Target, an anti-sigma factor antagonist from Coriobacteriaceae: MDLGITKNPSPEAYTISITGEIDISNADALRSAIDLALEQPTEKVVLDFSQVSYIDSTGIGVLVGAAHHAADRERGFAVINAQPGVMRVAQLLGVAEEIGITAA

Starting design, a 74-residue minibinder: SEEARRAIALVARIQGANLAPDPETGEELARLYLEVRAGRLSKEAFFEALREKAGVPDPERSFERLEESRAEFQ

Folding the sequences together gives this model.
């Protein structure tokens, strides 16, 4: 199932708003959107997860990889407005701090 | 194998965390899924638990997603 992806570039923060359920069927699209944002002249990439209702381990892996790619490029990375279920998954997998994911 | 059992349990716990209104309910749903895998609980009983404990409107779809996630780990 396709994700809704809305991009708002700026020099301070390249914000990507995601809508839907993140799993293996769409994880590549999420990864590609983040990679393209990291190619732009921005100090940080911010994912707005306010409309993300579900994430599996594949999706979490994309976020961990994205945080590492941003760090390698000395860029900030954060996931904001995470719903309780998504927060619990990130916490269960022990990567919430590594991703920089915070609750709504 | 032991590795496969851990992976299945983790998949179940991740799904419970996504679906449930709180962590305790999430862990309970994960345990019930493992009972289905062991043949000790029917799929239909698990679907009812998903509806009643987590308000899941389409438990069969949620179960199929669990099965797909489990298959990806194995």
């Amino acid at each position: 199932m396709d994700l809704g992806i809305t991009k708002n570039p700026s020099p301070e923060a390249y914000t990507i708003s995601i809508t839907g359920e993140i799993d293996i069927s769409n994880a590549d699209a999420l990864r590609s959107a983040i990679d393209l944002a990291l190619e732009q002249p921005t100090e940080k990439v911010v994912l707005d997860f306010s409309q993300v209702s579900y994430i599996d381990s594949t999706g979490i892996g994309v976020l961990v990889g994205a945080a590492h790619h941003a760090a390698d490029r000395e860029r900030g990375f954060a996931v904001i407005n995470a719903q309780p279920g998504v927060m619990r998954v990130a916490q269960l997998l022990g990567v919430a701090e590594e991703i920089g994911i915070t609750a709504a | 194998s032991e590795e496969a059992r851990r992976a299945i349990a983790l998949v179940a716990r991740i799904q419970g965390a996504n679906l449930a209104p709180d962590p305790e309910t999430g862990e309970e749903l994960a345990r019930l899924y493992l009972e289905v895998r062991a043949g000790r609980l029917s799929k239909e009983a698990f679907f009812e638990a998903l509806r009643e404990k987590a308000g899941v409107p389409d438990p069969e779809r949620s179960f199929e997603r669990l099965e797909e996630s489990r298959a990806e780990f194995q």

The site has two parts. A target helix presents Arg88 beside the hydrophobic Val89, Leu92 and Leu93, while neighboring loops carry Ile24, Tyr54, Ile55 and the acidic Glu21, Asp23 and Asp56. The binder meets them mainly with helices 1 and 4 and the loop after helix 1.

All structures here are computer models, and every effect on binding is predicted from them rather than measured. Each candidate makes one or more swaps in the binder and is compared with the reference, the best design so far.

## Candidate 1: Phe73Ser

Phe73, at the end of binder helix 4, only grazes the target's Ser57. With serine there, the design underperforms in silico. The variant cannot be placed reliably on the target, so its contacts offer no explanation.

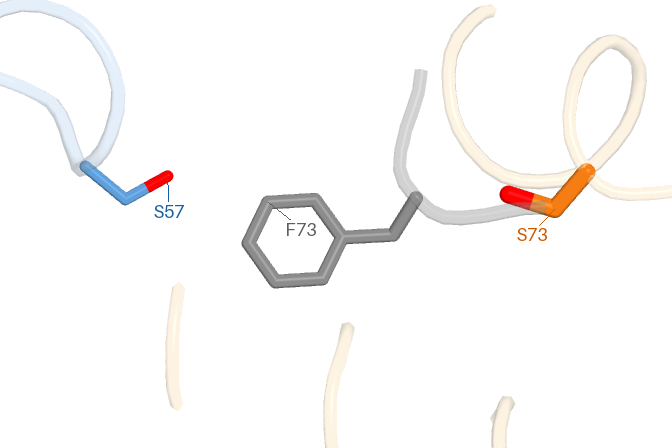
Phe73Ser laid onto the earlier design's pose, with the old side chain gray, the new one orange and target Ser57 blue. Each close-up shows one of several predicted models, with close polar atoms joined by dashes; a bond that most other predictions lack is treated as absent in the text.

## Candidate 2: Val11Glu + Glu68Arg

Neither Val11 in helix 1 nor Glu68 in helix 4 keeps consistent contact with the target. The pair of swaps outperforms the reference in silico and is carried forward. Glu11 hydrogen-bonds to target Ser57 despite the like charge of nearby Asp56, and binder Ile14 now rests against both. Arg68 has no regular partner, though a positive charge may suit the acidic loops. Neither swap can be credited alone.

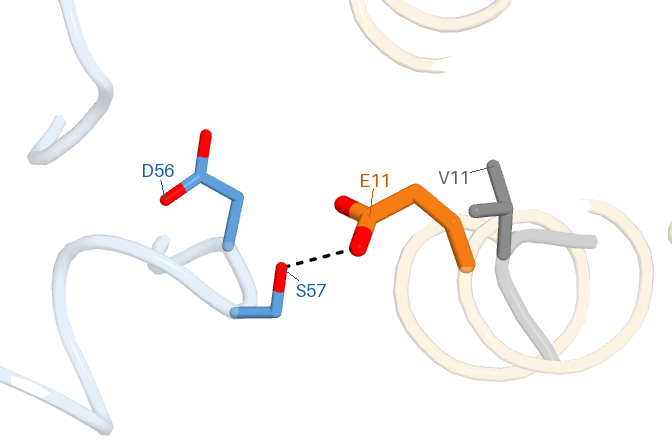
Val11Glu beside target Asp56 and Ser57.

## Candidate 3: Glu72Met

Glu72 in helix 4 brushes the target's Ile24. Methionine outperforms it in silico and joins the reference. The new side chain settles against Ile24, probably because a flexible nonpolar chain suits that hydrocarbon surface better than a carboxylate does.

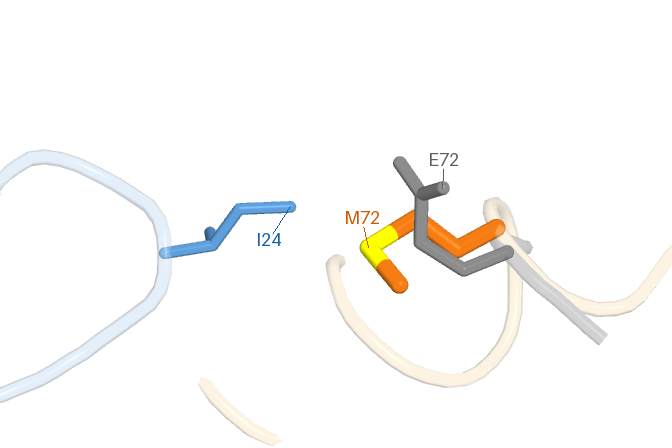
Glu72Met beside target Ile24.

## Candidate 4: Gln15Phe

In the current reference, Gln15 of helix 1 makes only light contact with target Tyr54. This candidate outperforms in silico by a wide margin, and Phe15 is kept. Its ring lies against Tyr54, as binder Leu19 now does. In helix 4, Arg68 gains a salt bridge to target Asp23, and Ser69 a hydrogen bond to target Asp56. Aromatic packing may seat both helices better.

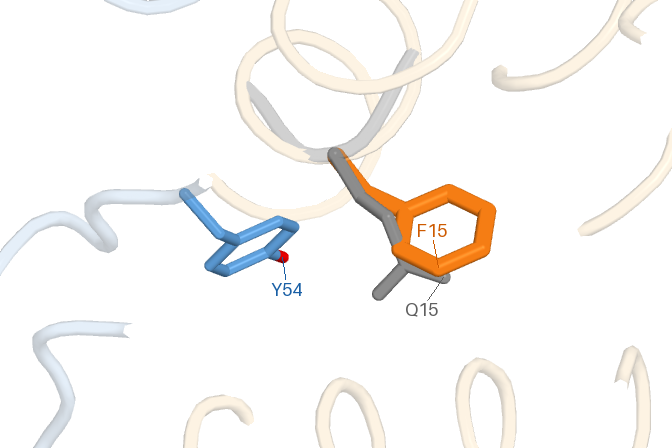
Gln15Phe beside target Tyr54.

## Candidate 5: Phe73Asp

Phe73, still just skimming target Ser57, becomes an acid. The result is level with the reference in silico, so phenylalanine stays. Asp73 finds no lasting partner. Binder Arg68 and Ser69 lose their links to target Asp23 and Asp56, while binder Arg65 moves against Asp23, suggesting that this polar network can rearrange at little cost.

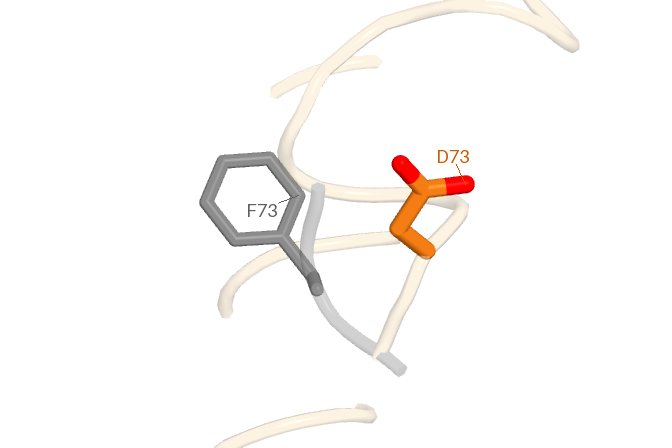
Phe73Asp, with the old binder laid onto the new pose and no target residue near enough to draw.

## Candidate 6: Arg68Ala + Ser69Asp

In helix 4, Arg68 forms a salt bridge with target Asp23, and Ser69 hydrogen-bonds to target Asp56. The double swap underperforms heavily in silico. Ala68 loses the bridge, Asp69 puts negative charge against Asp56, and some helix 1 contacts disappear. Removing a base and adding an acid probably creates repulsion at this acidic patch, though the two effects are not separated.

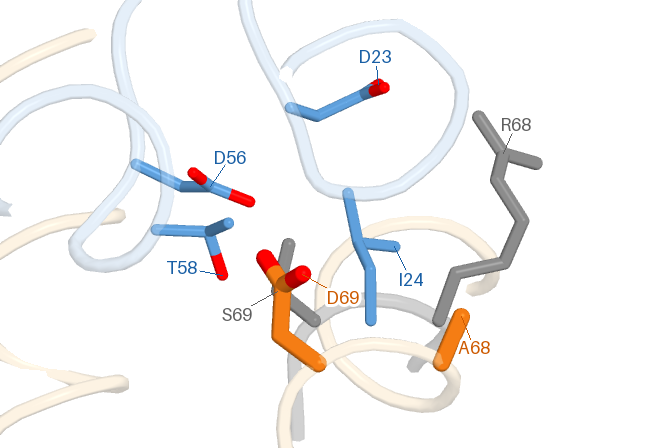
Arg68Ala + Ser69Asp among target Asp23, Ile24, Asp56 and Thr58.

## Candidate 7: Ala20Leu + Pro21Val

In the loop after helix 1, the backbone of Ala20 hydrogen-bonds to target Arg88, which binder Pro21 just reaches. In silico, the candidate underperforms by a large margin. Leu20 leans on target Pro84, Gly85 and Arg88, the backbone bond shifts to binder Val21, and binder Phe15 leaves target Tyr54. Added bulk, loss of the rigid proline, or both may displace helix 1.

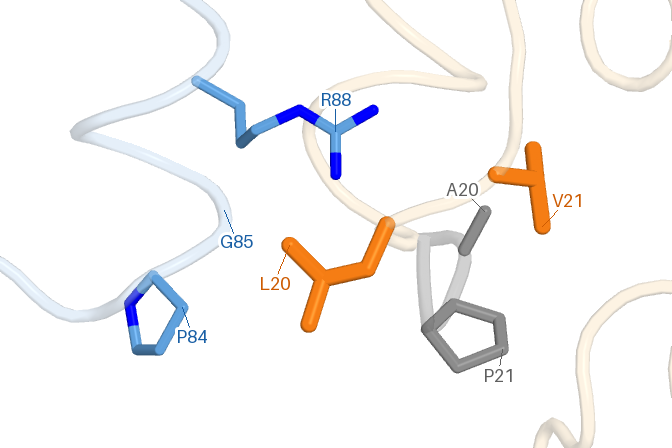
Ala20Leu + Pro21Val beside target Pro84, Gly85 and Arg88.

## Candidate 8: Asn18Ala

Asn18 in helix 1 sits against target Tyr54 and hydrogen-bonds to the backbone of target Ile55. Trimmed to alanine, the design greatly underperforms in silico. Ala18 still touches Tyr54, but its methyl group cannot make the hydrogen bond, and binder Ala17 loses contact with target Val89. The amide likely helps anchor the helix.

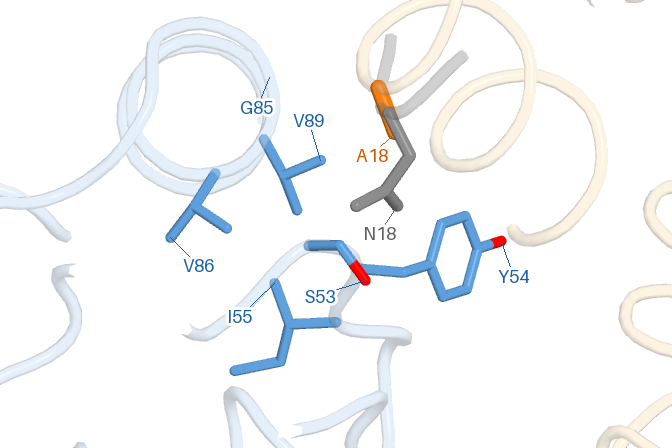
Asn18Ala with target Tyr54, Ile55, Val89 and their neighbors.

## Candidate 9: Pro23Val

Pro23 in binder helix 2 rests against target Arg88. Valine makes no clear difference in silico and is not adopted. It touches Arg88 only lightly, which suggests that close packing here contributes little.

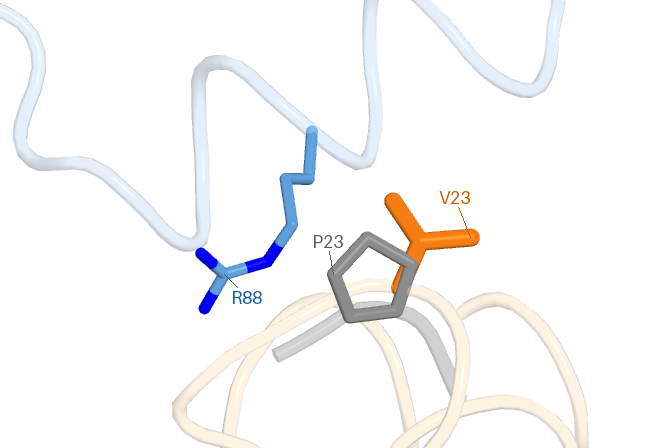
Pro23Val beside target Arg88.

## Candidate 10: Leu10Ile + Arg61Trp

Leu10 in helix 1 contacts target Leu93, and Arg61 in helix 4 pairs with target Glu21. Together the swaps underperform in silico. Both new side chains make only glancing contact with those partners, and binder Arg68 loses its bridge to target Asp23. Isoleucine's branching near the backbone or tryptophan's bulk could be disturbing the fit.

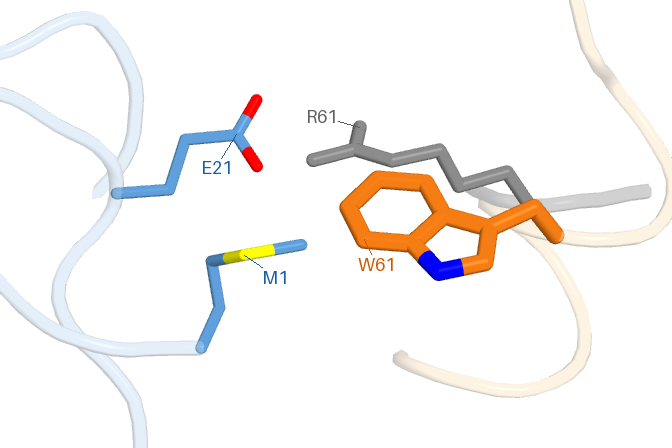
Arg61Trp beside target Met1 and Glu21.

## Candidate 11: Asn18Ala + Pro23Glu

This candidate replaces Asn18, which bonds to the backbone of target Ile55, and Pro23, which lies against target Arg88. It underperforms in silico. Ala18 again keeps its contact with target Tyr54 without the hydrogen bond, and binder Glu23 forms no lasting contact. The drop is milder than with Asn18Ala alone, but no salt bridge to Arg88 appears to explain that.

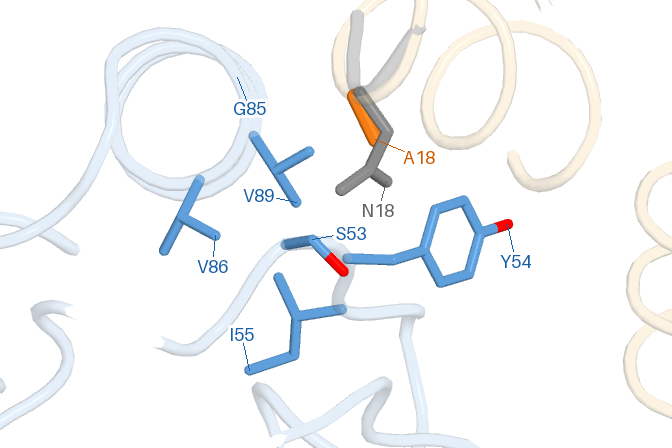
Asn18Ala, from the double swap, near target Tyr54, Ile55 and Val89.

## Candidate 12: Asn18Asp

Here Asn18, next to target Tyr54 and Ile55, keeps its shape but takes on a negative charge. The design underperforms sharply in silico. Asp18 is still modelled with a hydrogen bond to the Ile55 backbone and touches target Tyr54 and Val89, so its contacts do not explain the loss. Plausibly, a carboxylate is costly to bury, and it cannot donate hydrogen bonds as an amide can.

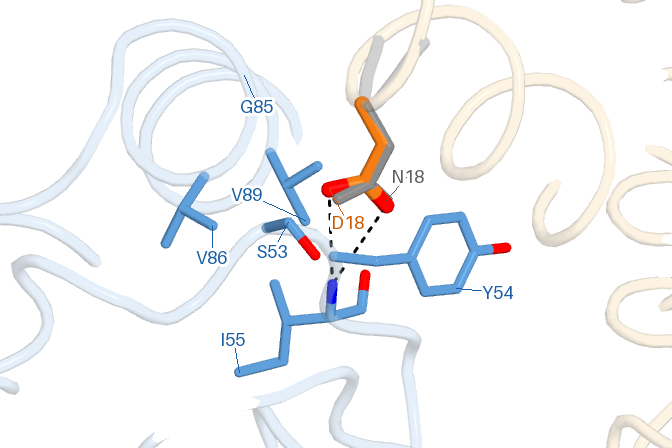
Asn18Asp near target Tyr54, Ile55 and Val89.

## Candidate 13: Phe73Ile

Phe73, at the fringe of target Ser57, gives way to a smaller hydrophobic residue. Candidate and reference come out about even in silico, and the reference stands. Ile73 does not engage the target. Since aspartate is also tolerated, the position appears peripheral, and serine's result in the starting design remains unexplained.

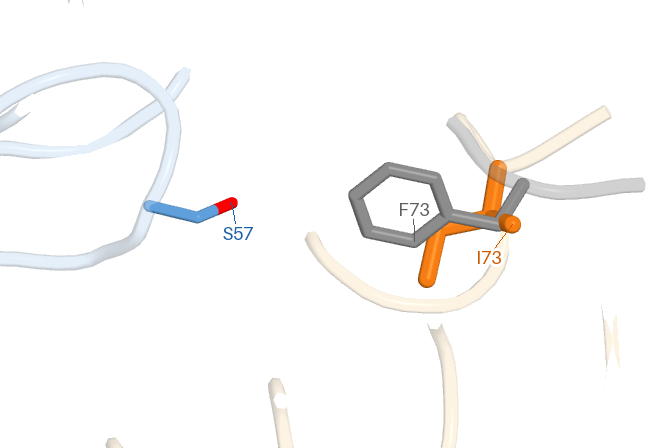
Phe73Ile near target Ser57.

## Candidate 14: Arg65Tyr

Arg65 in helix 4 lies against target Tyr54 and Glu21, forming a salt bridge with the latter. Tyrosine underperforms in silico. It touches both residues but replaces the bridge with a hydrogen bond. A large, rigid, neutral ring may fit this acidic edge less well than flexible arginine.

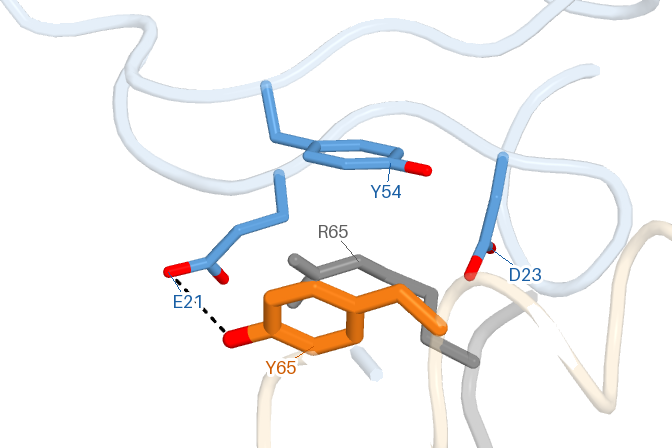
Arg65Tyr among target Glu21, Asp23 and Tyr54.

## Candidate 15: Leu10Glu

Leu10 makes a hydrophobic contact from helix 1 to target Leu93. Glutamate roughly matches it in silico and is not carried forward. Glu10 still lies against Leu93, perhaps using its methylene groups while its charge stays in water.

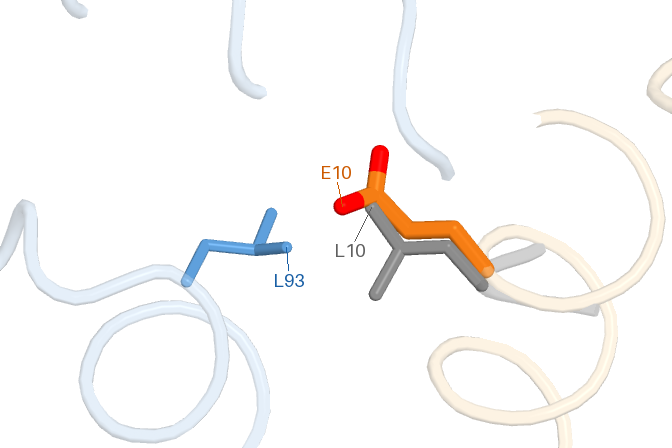
Leu10Glu beside target Leu93.

## Candidate 16: Arg65His

Histidine replaces the arginine that bridges to target Glu21 and touches target Tyr54. Little changes in silico, so Arg65 remains. His65 stays against both residues and hydrogen-bonds to target Asp23. The salt bridge therefore seems replaceable, and the smaller ring or its new bond may explain why histidine fares better than tyrosine.

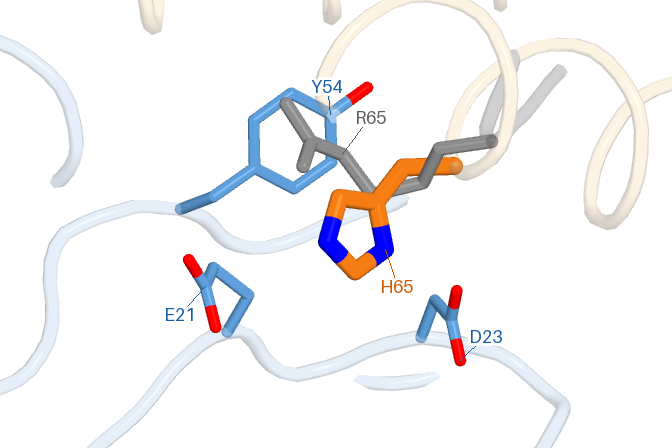
Arg65His among target Glu21, Asp23 and Tyr54.

## Candidate 17: Glu11Leu + Arg13Met

In helix 1, Glu11 hydrogen-bonds to the side chain and backbone of target Ser57, while Arg13 lies along target Leu92. This pair of swaps strongly underperforms in silico. Leu11 loses contact, Met13 scarcely reaches Leu92, and binder Ile14, Phe15 and Ala17 all lose some packing. The missing Ser57 bonds may outweigh any relief of repulsion from target Asp56, but Arg13Met could also contribute.

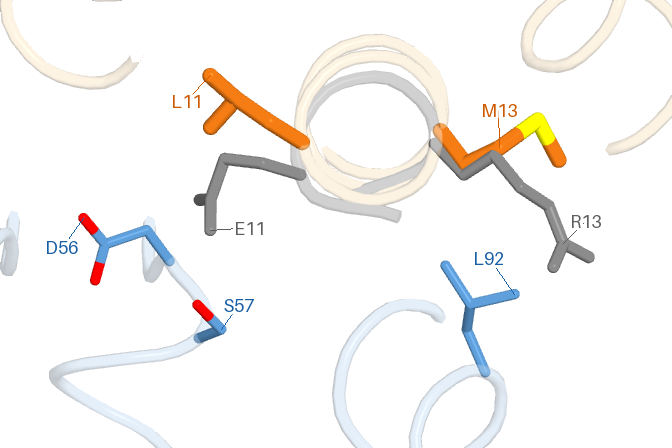
Glu11Leu + Arg13Met with target Asp56, Ser57 and Leu92.

## Candidate 18: Asn18Trp

The largest side chain takes the place of Asn18 beside target Tyr54 and Ile55. The candidate underperforms in silico. Trp18 trades the Ile55 bond for one to the backbone of target Ser53 and contacts target Tyr54, Gly85 and Arg88. Other contacts form too, but binder Leu10, Phe15 and Ala17 part from target Leu93, Tyr54 and Val89, respectively. The bulky ring seems to force a rearrangement that its new contacts only partly repay.

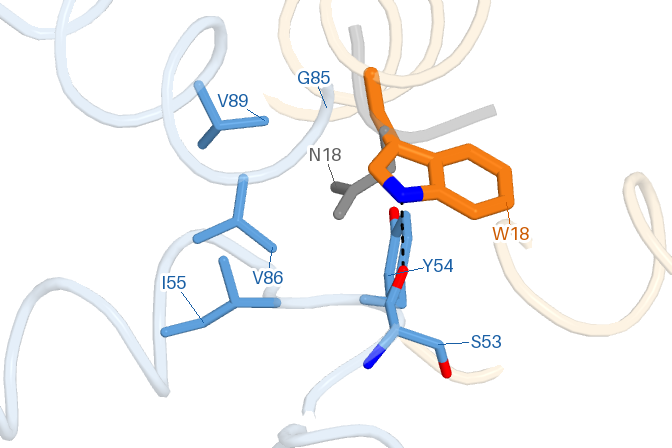
Asn18Trp near target Ser53, Tyr54, Ile55 and Gly85.

## Candidate 19: Arg61Met

Arg61 in helix 4 forms a salt bridge with target Glu21. The methionine variant holds about level in silico, leaving the reference unchanged. Met61 has no persistent contact, so this bridge appears dispensable, and its loss alone is unlikely to explain candidate 10.

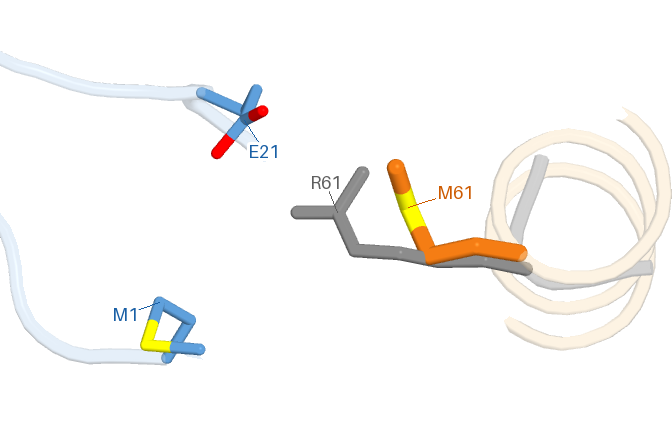
Arg61Met near target Met1 and Glu21.

## The best design and what the target favors

Candidate 4 is the best of the series. It carries Val11Glu + Gln15Phe + Glu68Arg + Glu72Met and far outperforms the starting design in silico, with a confidently predicted interface.

Final sequence: SEEARRAIALEARIFGANLAPDPETGEELARLYLEVRAGRLSKEAFFEALREKAGVPDPERSFERLERSRAMFQ

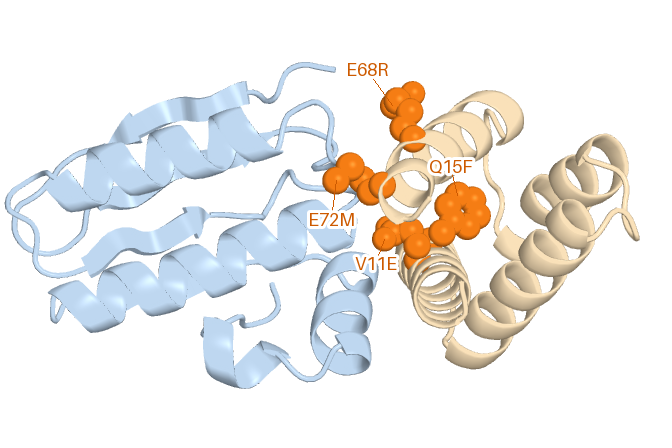
The final complex, with the target pale blue, the binder pale orange and side chains that differ from the start as orange spheres.

The predictions favor an interface built around binder helix 1. They prefer an aromatic ring at position 15, joining Leu19 against target Tyr54, and a small neutral amide at position 18 for the backbone of target Ile55. Binder Ile14 and Ala17 cover the hydrophobic patch around target Val89. A hydrogen-bond acceptor at position 11, facing target Ser57, also looks useful, although the evidence comes from paired swaps.

On helix 4, the predictions favor Arg68 and a small neutral Ser69 opposite target Asp23 and Asp56, again on paired evidence, and arginine or histidine at position 65. Methionine is preferred to glutamate at position 72, though its contact with target Ile24 is not a steady feature of the final model. Binder positions 10, 23, 61 and 73 each tolerate some single swaps without gain.

The models disfavor alanine, aspartate or tryptophan at position 18, tyrosine at 65 and, in the starting design, serine at 73. They also penalize making positions 68 and 69 more negative, making 11 and 13 both nonpolar, combining Ile10 with Trp61, and replacing the compact Ala20 and Pro21 beside target Arg88 with leucine and valine.